# A minibinder against an SGNH hydrolase-type esterase

The target is an SGNH hydrolase-type esterase domain-containing protein from Pseudomonadota.

Target sequence: MAHIVLLGDSIFDNAPYVPAGTEVQARLQSLSGRPHRVSLLARDGSVLADMAAQVARLRELPEPADWLVASCGGNDVLGLVGAMHSPVSTVLEAAELLAAWQAGFRCAYRDMLDLLLAQGSPVAVATIYDAVPGLSPGLRTALAPFNDVILREAVLRRVPVIDLRVVCADAGDYASSSPIEPSAQGGQKIAAAIGELVHAQSPEAAHTLVYGSAAP

Starting binder: MEPFPYRPRRRTVKDPSGKYLIVLYQAPSPDDDPNTRYLFSFITDLETGEVKFGEAKVRVEEE

Modelled complex:
């Protein structure tokens, strides 16, 4: 039985948006054939800067973590949606704005990831999903530079990745009460992917493995 | 300036016709004007399930 600690934001802390017992934590705890203990340190609305406080709470847990699984950064990027309307004269100028925002995101993401790794438990991270219904192709594309940061930093540190862009690819994976949050359906897929990662992943793997789907 | 100091605030509103569900979020405005707010929204047609993204920049007055 593995002790899985969930850190980050409302992707993992989704209970307010779904029927009781269908939130990510509950789905992961009840996963058939693979019982897990799950601690939820993630908090709805968290940004990368909040992760230090969540990590500090690890010492309050009654047992050490076998896995730290973090999903964070989406709220940081949502803070930039208004800035996407900045006027530009050229496509290159738009790309330069994204590059500047990406650089800030990279610094914050590195700080979080290095802090998680310093705890001594195996770490896995999630990408920021992009099949949120109603998003324009432009907004969806604008998310790609920030997911590139997540993937690159994970590869450099041999950290396994859950690619939520693939796991939560359907509109039904998003809660109607808050479409940037996982639905009961999305939460089940996320829980299954975490369970598959924890089962399959060697903590000392020589390469970053990317988990994109699990049998429902 | 810190790149991400503001957490989105969410409010869910069902329109008076009962045909739409509107989820509103507030995000930082790109302006330096402290009296400006940026809103984005998801509007679900409850009959068809279609979801549309909306956005607005609004000016608030001090009270």
């Amino acid at each position: 039985m593995a002790h899985i600690v969930l850190l980050g934001d409302s992707i993992f802390d989704n209970a307010p948006y779904v029927p009781a017992g269908t939130e990510v934590q509950a789905r992961l705890q009840s996963l058939s054939g693979r019982p897990h203990r799950v601690s939820l340190l993630a908090r709805d609305g968290s940004v990368l800067a909040d992760m230090a406080a969540q990590v500090a709470r690890l010492r309050e847990l009654p047992e050490p973590a076998d896995w730290l699984v973090a999903s964070c950064g989406g709220n940081d990027v949502l803070g930039l949606v208004g800035a996407m309307h900045s006027p530009v004269s050229t496509v290159l100028e738009a790309a330069e704005l994204l590059a500047a925002w990406q650089a800030g995101f990279r610094c914050a993401y590195r700080d979080m990831l290095d802090l998680l790794l310093a705890q001594g438990s195996p770490v896995a991270v999630a990408t920021i999903y992009d099949a949120v219904p109603g998003l324009s192709p432009g907004l969806r594309t604008a998310l790609a530079p920030f997911n590139d940061v997540i993937l690159r930093e994970a590869v450099l540190r041999r950290v396994p990745v859950i690619d939520l862009r693939v796991v939560c690819a359907d509109a039904g994976d998003y809660a109607s009460s808050s479409p940037i949050e996982p639905s009961a359906q999305g939460g089940q897929k996320i829980a299954a992917a975490i369970g598959e990662l924890v089962h399959a992943q060697s903590p000392e793997a020589a390469h970053t493995l990317v988990y994109g789907s699990a049998a429902p | 300036m810190e790149p991400f100091p503001y957490r989105p605030r969410r409010r869910t509103v069902k329109d008076p016709s009962g045909k739409y569900l509107i989820v509103l979020y507030q995000a930082p405005s790109p302006d330096d004007d402290p009296n400006t707010r940026y809103l984005f929204s998801f509007i679900t047609d409850l009959e068809t399930g279609e979801v549309k993204f909306g956005e607005a920049k609004v000016r608030v007055e001090e009270e």

Every structure and binding outcome described here comes from computation, not experiment.

## The binder's strands and their connecting loop

The first variant makes the binder swaps V23N and A27T, where V23 rests on target P179 and A27 grazes target L78. Predicted affinity rises, and this variant becomes the reference, the best design so far and the basis for further swaps. N23 hydrogen-bonds to the target's S177 backbone and T27 meets its G79; either contact could explain the gain.

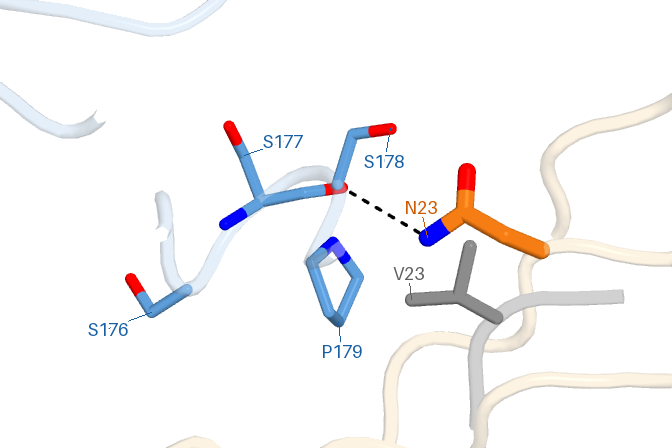
V23N beside target S177, S178 and P179, with the old side chain gray, the new one orange and target residues blue. Only one of the repeated predictions is pictured each time, with dashes for its possible hydrogen bonds; the text follows the consensus of the predictions, so the two can differ.

Next come L21Q and Y38H. L21 lies against target S177, while Y38 covers target V81, G82 and H85, hydrogen-bonding to H85. The pair is expected to help and is kept. H38 touches the same residues without that bond, and Q21 bonds to the S177 backbone, which may suit an amide better than a hydrocarbon.

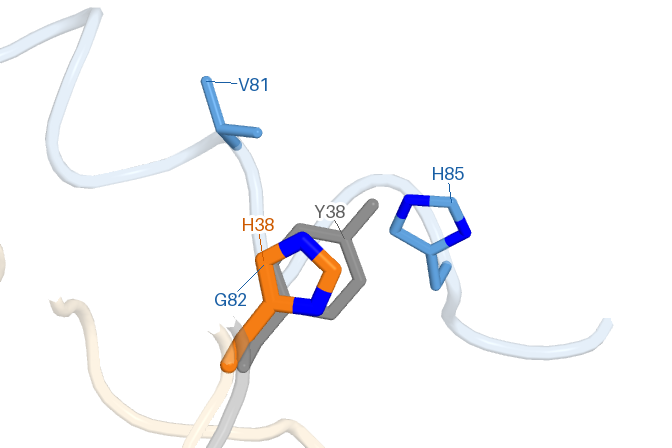
Y38H beside target V81, G82 and H85.

Y25F, P30A and R59Y arrive together. Y25 touches target I180, P30 touches target G82, H85 and S86, and R59 has no lasting partner. Predicted affinity rises, so all three join the reference. F25 stays on I180, A30 keeps H85 and S86, and Y59 remains unengaged. The benefit may be indirect, since binder Y6 now reaches target W101 and binder R10 bonds to target S178.

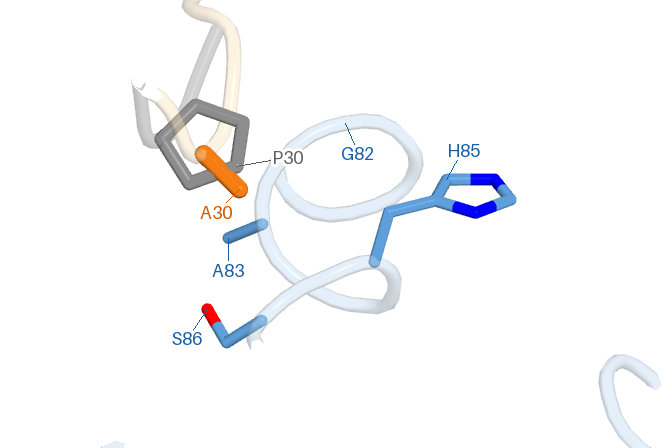
P30A beside target G82, H85 and S86.

## The polar patch at target E181

In R10K with T27S, the original arginine hydrogen-bonds to target Y17 and S178 and forms a salt bridge with E181. T27 touches target G79 and bonds to the G82 backbone. Predicted affinity falls sharply. S27 preserves the threonine's contacts, while K10 adds a salt bridge to target D44 but loses S178. Charge alone may not replace arginine's broad array of hydrogen-bond donors.

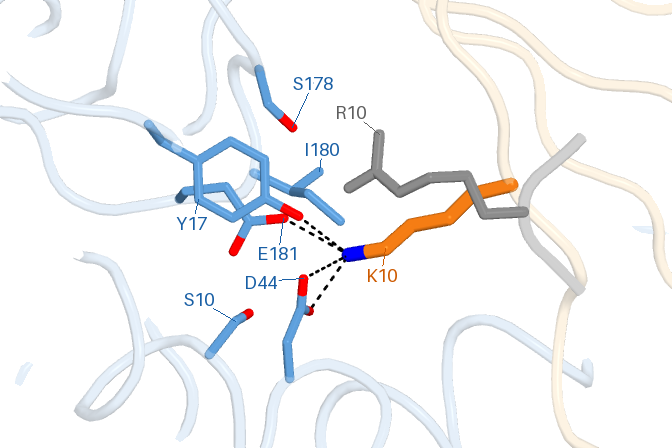
R10K among target Y17, D44, S178 and E181.

Another variant combines R10K with T27V, altering the same contacts. This is expected to hurt, though less severely. K10 behaves as before, and V27 keeps target G79 but cannot bond to G82. The shared lysine is a plausible cause of both declines, although it is never tested alone.

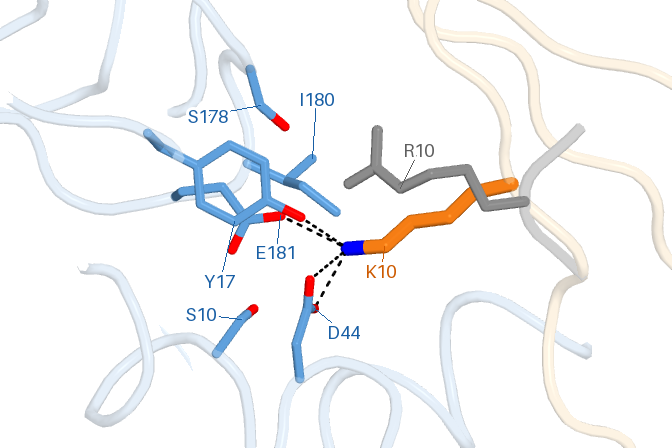
R10K in the T27V variant, near target Y17, D44 and E181.

## Around target H85 and D50

N23V and H38N replace an asparagine bonded to target S177 and S178 and a histidine lying on target V81, G82 and H85. A large fall in predicted affinity follows. V23 touches S178 without hydrogen bonds; N38 bonds to the G82 backbone but leaves V81 and H85. Both the lost bonds and the reduced coverage may contribute.

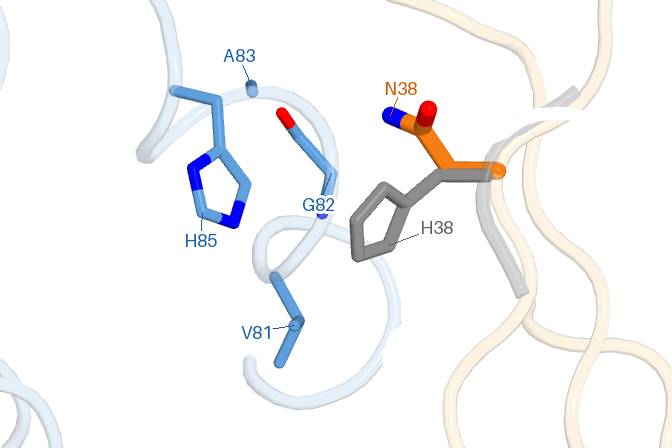
H38N beside target V81, G82 and H85.

R7E is paired with A30G. R7 touches target V47 and forms a salt bridge with D50, while A30 sits on target H85 and S86. These swaps are expected to hurt considerably. E7 finds no stable partner, and G30 only skims the surface. D50 probably repels the glutamate, and glycine may loosen its loop.

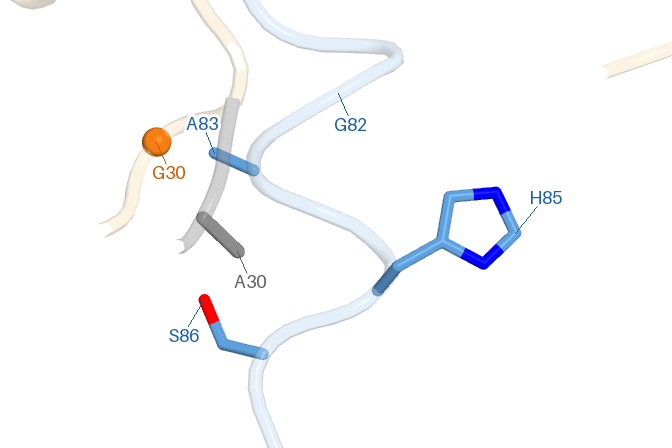
A30G near target A83, H85 and S86.

Q21L and A30P restore two starting residues, where Q21 touches target S177 and A30 touches target H85 and S86. Predicted affinity falls. Those contacts survive, and P30 adds target G82, so local packing offers no explanation. Distant changes may matter, including the lost bond from binder R10 to target Y17.

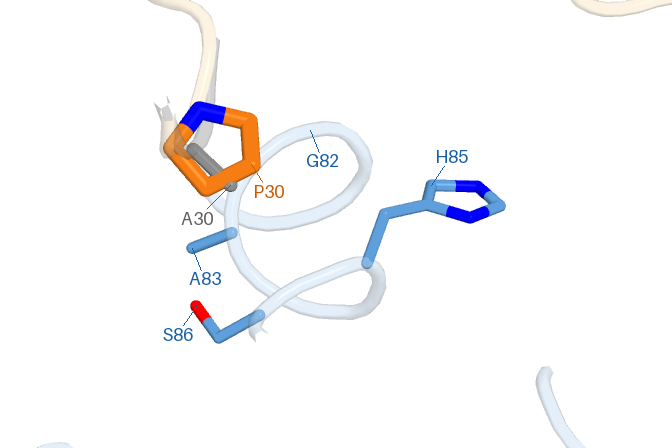
A30P beside target G82, H85 and S86.

N23T and H38F revisit the amide bonded to target S177 and S178 and the ring over target V81, G82 and H85. Here predicted affinity falls steeply. F38 retains the ring's contacts, but T23 hardly reaches its neighbors, suggesting that a short, branched side chain cannot stand in for asparagine.

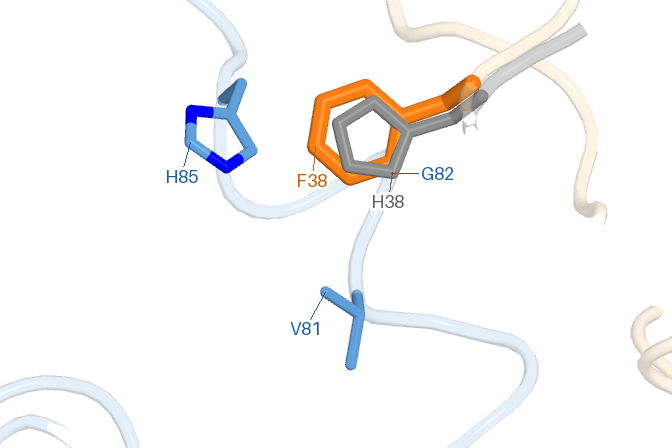
H38F beside target V81, G82 and H85.

## The nonpolar surface and the binder's N-terminal loop

R7L and F40L change the partner of target V47 and D50 and the ring on target L78 and V81. The combination is expected to hurt badly. L40 holds both contacts, whereas L7 disengages and binder Y6 leaves target G79 and L80. Losing the salt bridge may unsettle the loop.

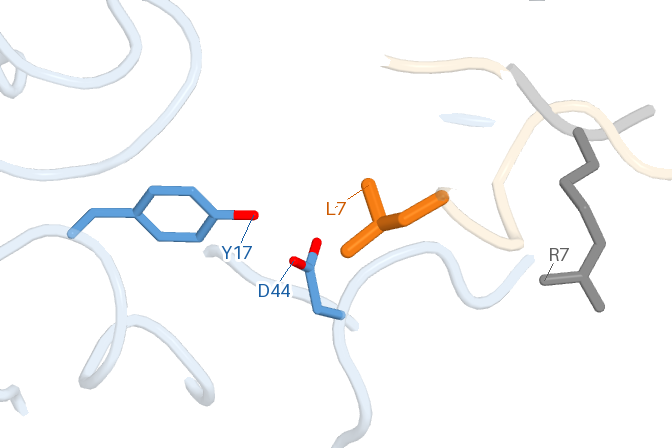
R7L with target Y17 and D44, the old binder superimposed on the new pose.

Y6W comes with F42V. Y6 lies on target G79, L80 and W101, and F42 nestles among target V132, L135, P179 and I180. Predicted affinity falls greatly, and the binder can no longer be placed reliably. Tryptophan might crowd its site or valine leave a cavity, but neither idea can be checked against contacts.

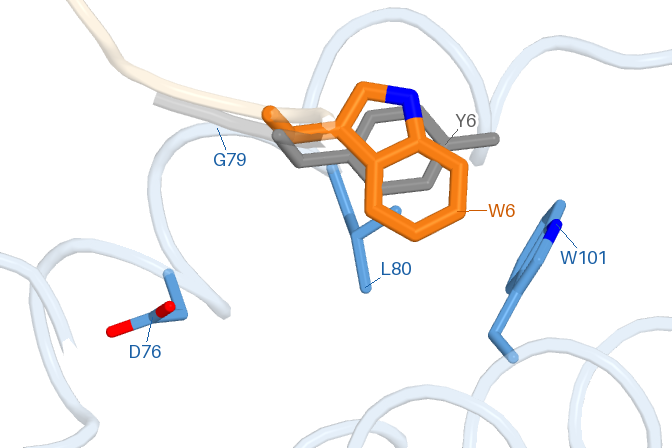
Y6W with target G79, L80 and W101.

T12D is then combined with F40L. T12 has no persistent contact, and F40 rests on target L78 and V81. The swaps are expected to help, and both enter the reference. D12 stays unengaged, L40 keeps both partners, and binder F25 and P3 gain target L78 and G104, respectively. The smaller leucine may let its neighbors settle, though D12 could also contribute. This points to R7L as the likelier culprit in the earlier pairing.

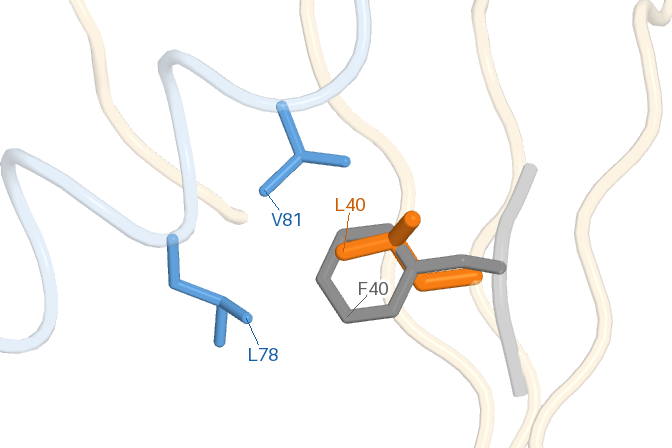
F40L beside target L78 and V81.

P8N and V51M alter a proline on target N75, L78 and G79 and a valine on target P133 and P179. Predicted affinity falls far below the reference. N8 bonds to the N75 backbone and M51 adds target G134, yet binder P3 loses target G104, C107 and A108. Proline's rigidity may position the loop, although the bulkier methionine could also shift the binder.

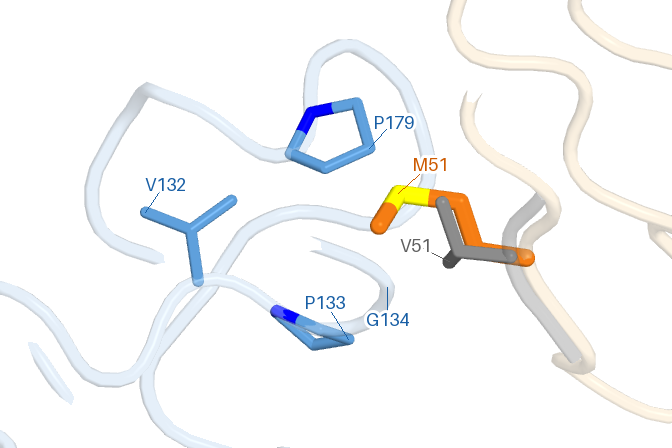
V51M beside target P133, G134 and P179.

With Y6R and Q21L, the outgoing tyrosine touches target G79, L80 and W101, and the glutamine touches target S177. This variant is expected to hurt binding substantially. L21 keeps S177, but R6 has no settled contact and binder P3 again lifts away. A flexible, charged side chain probably suits this nonpolar patch poorly.

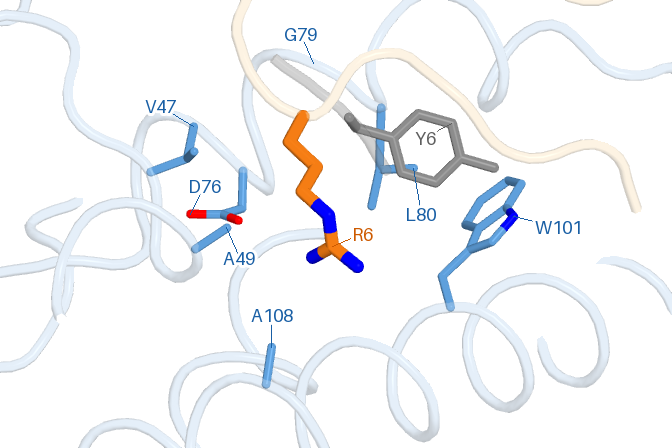
Y6R near target G79, L80 and W101.

## The target's serine-rich loop and nearby sites

Q21R and L40E place charges where Q21 meets target S177 and L40 meets target L78 and V81. The result is a fall in predicted affinity. R21 adds a bond to the target's S176 backbone, but E40 loses L78. The cost of a carboxylate on nonpolar surface may outweigh the new bond.

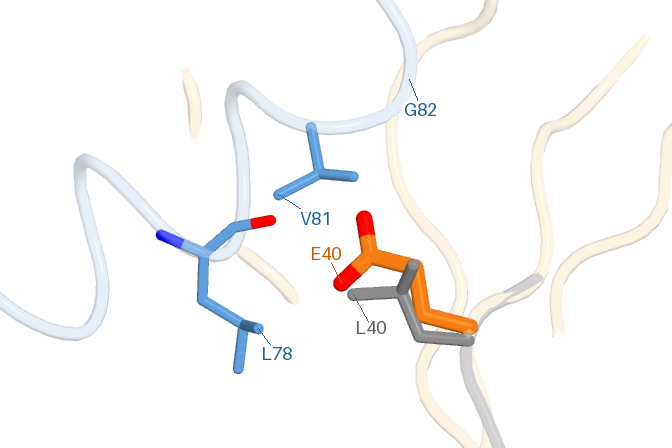
L40E beside target L78, V81 and G82.

R10P and F25Y replace the arginine linking target Y17, S178 and E181 and the ring on target L78 and I180. Predicted affinity falls sharply, and no trustworthy model of the complex emerges. Proline seems the likelier cause, since it cannot make arginine's bonds and earlier references accommodate Y25.

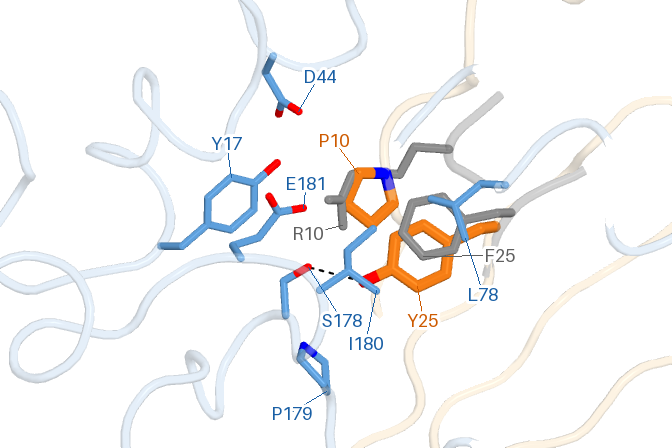
R10P and F25Y with target Y17, L78, S178, I180 and E181.

R7S and N23T change the arginine on target V47 and D50 and the asparagine bonded to the target's S177 backbone. Together they are expected to hurt greatly. Both new side chains merely brush the target, and binder P3 loses its contacts. As in earlier variants at these positions, the missing salt bridge and backbone bond are plausible causes.

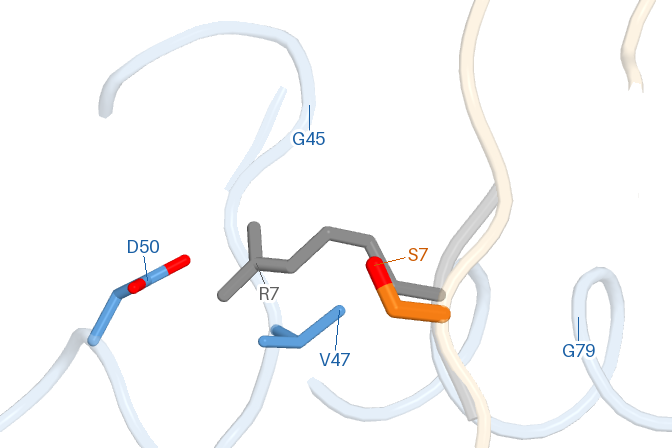
R7S near target V47, D50 and G79.

## What the target wants from a binder

The best design is the reference established by T12D and F40L, which also carries L21Q, V23N, Y25F, A27T, P30A, Y38H and R59Y. Its complex is confidently modelled, with predicted affinity far above that of the start.

Final binder: MEPFPYRPRRRDVKDPSGKYQINLFQTPSADDDPNTRHLLSFITDLETGEVKFGEAKVYVEEE

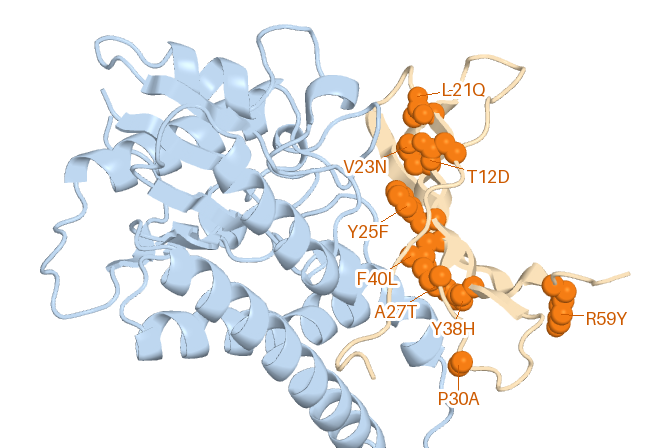
The final complex, with the target pale blue, the binder pale orange and side chains that differ from the start as orange spheres.

The predictions favor a binder loop with rings at P3, F4, Y6 and P8 against the target's helices, plus two arginines: R7 for target D50 and R10 for target Y17, S178 and E181. On the binder's strands, they favor amides at 21 and 23 beside target S177, especially the backbone-bonding N23. Nonpolar F25, L40, F42, V51 and F53 cover the target's hydrophobic surface, while binder A30, H38 and E55 gather around target H85.

Because swaps always come in combination, single-position preferences remain inferences. Still, the predictions argue against replacing the binder's R7, R10 or P8, putting charge at 6 or 40, using valine or threonine at 23, or enlarging Y6 while shrinking F42. An added hydrogen bond does not by itself raise predicted affinity when established contacts are lost.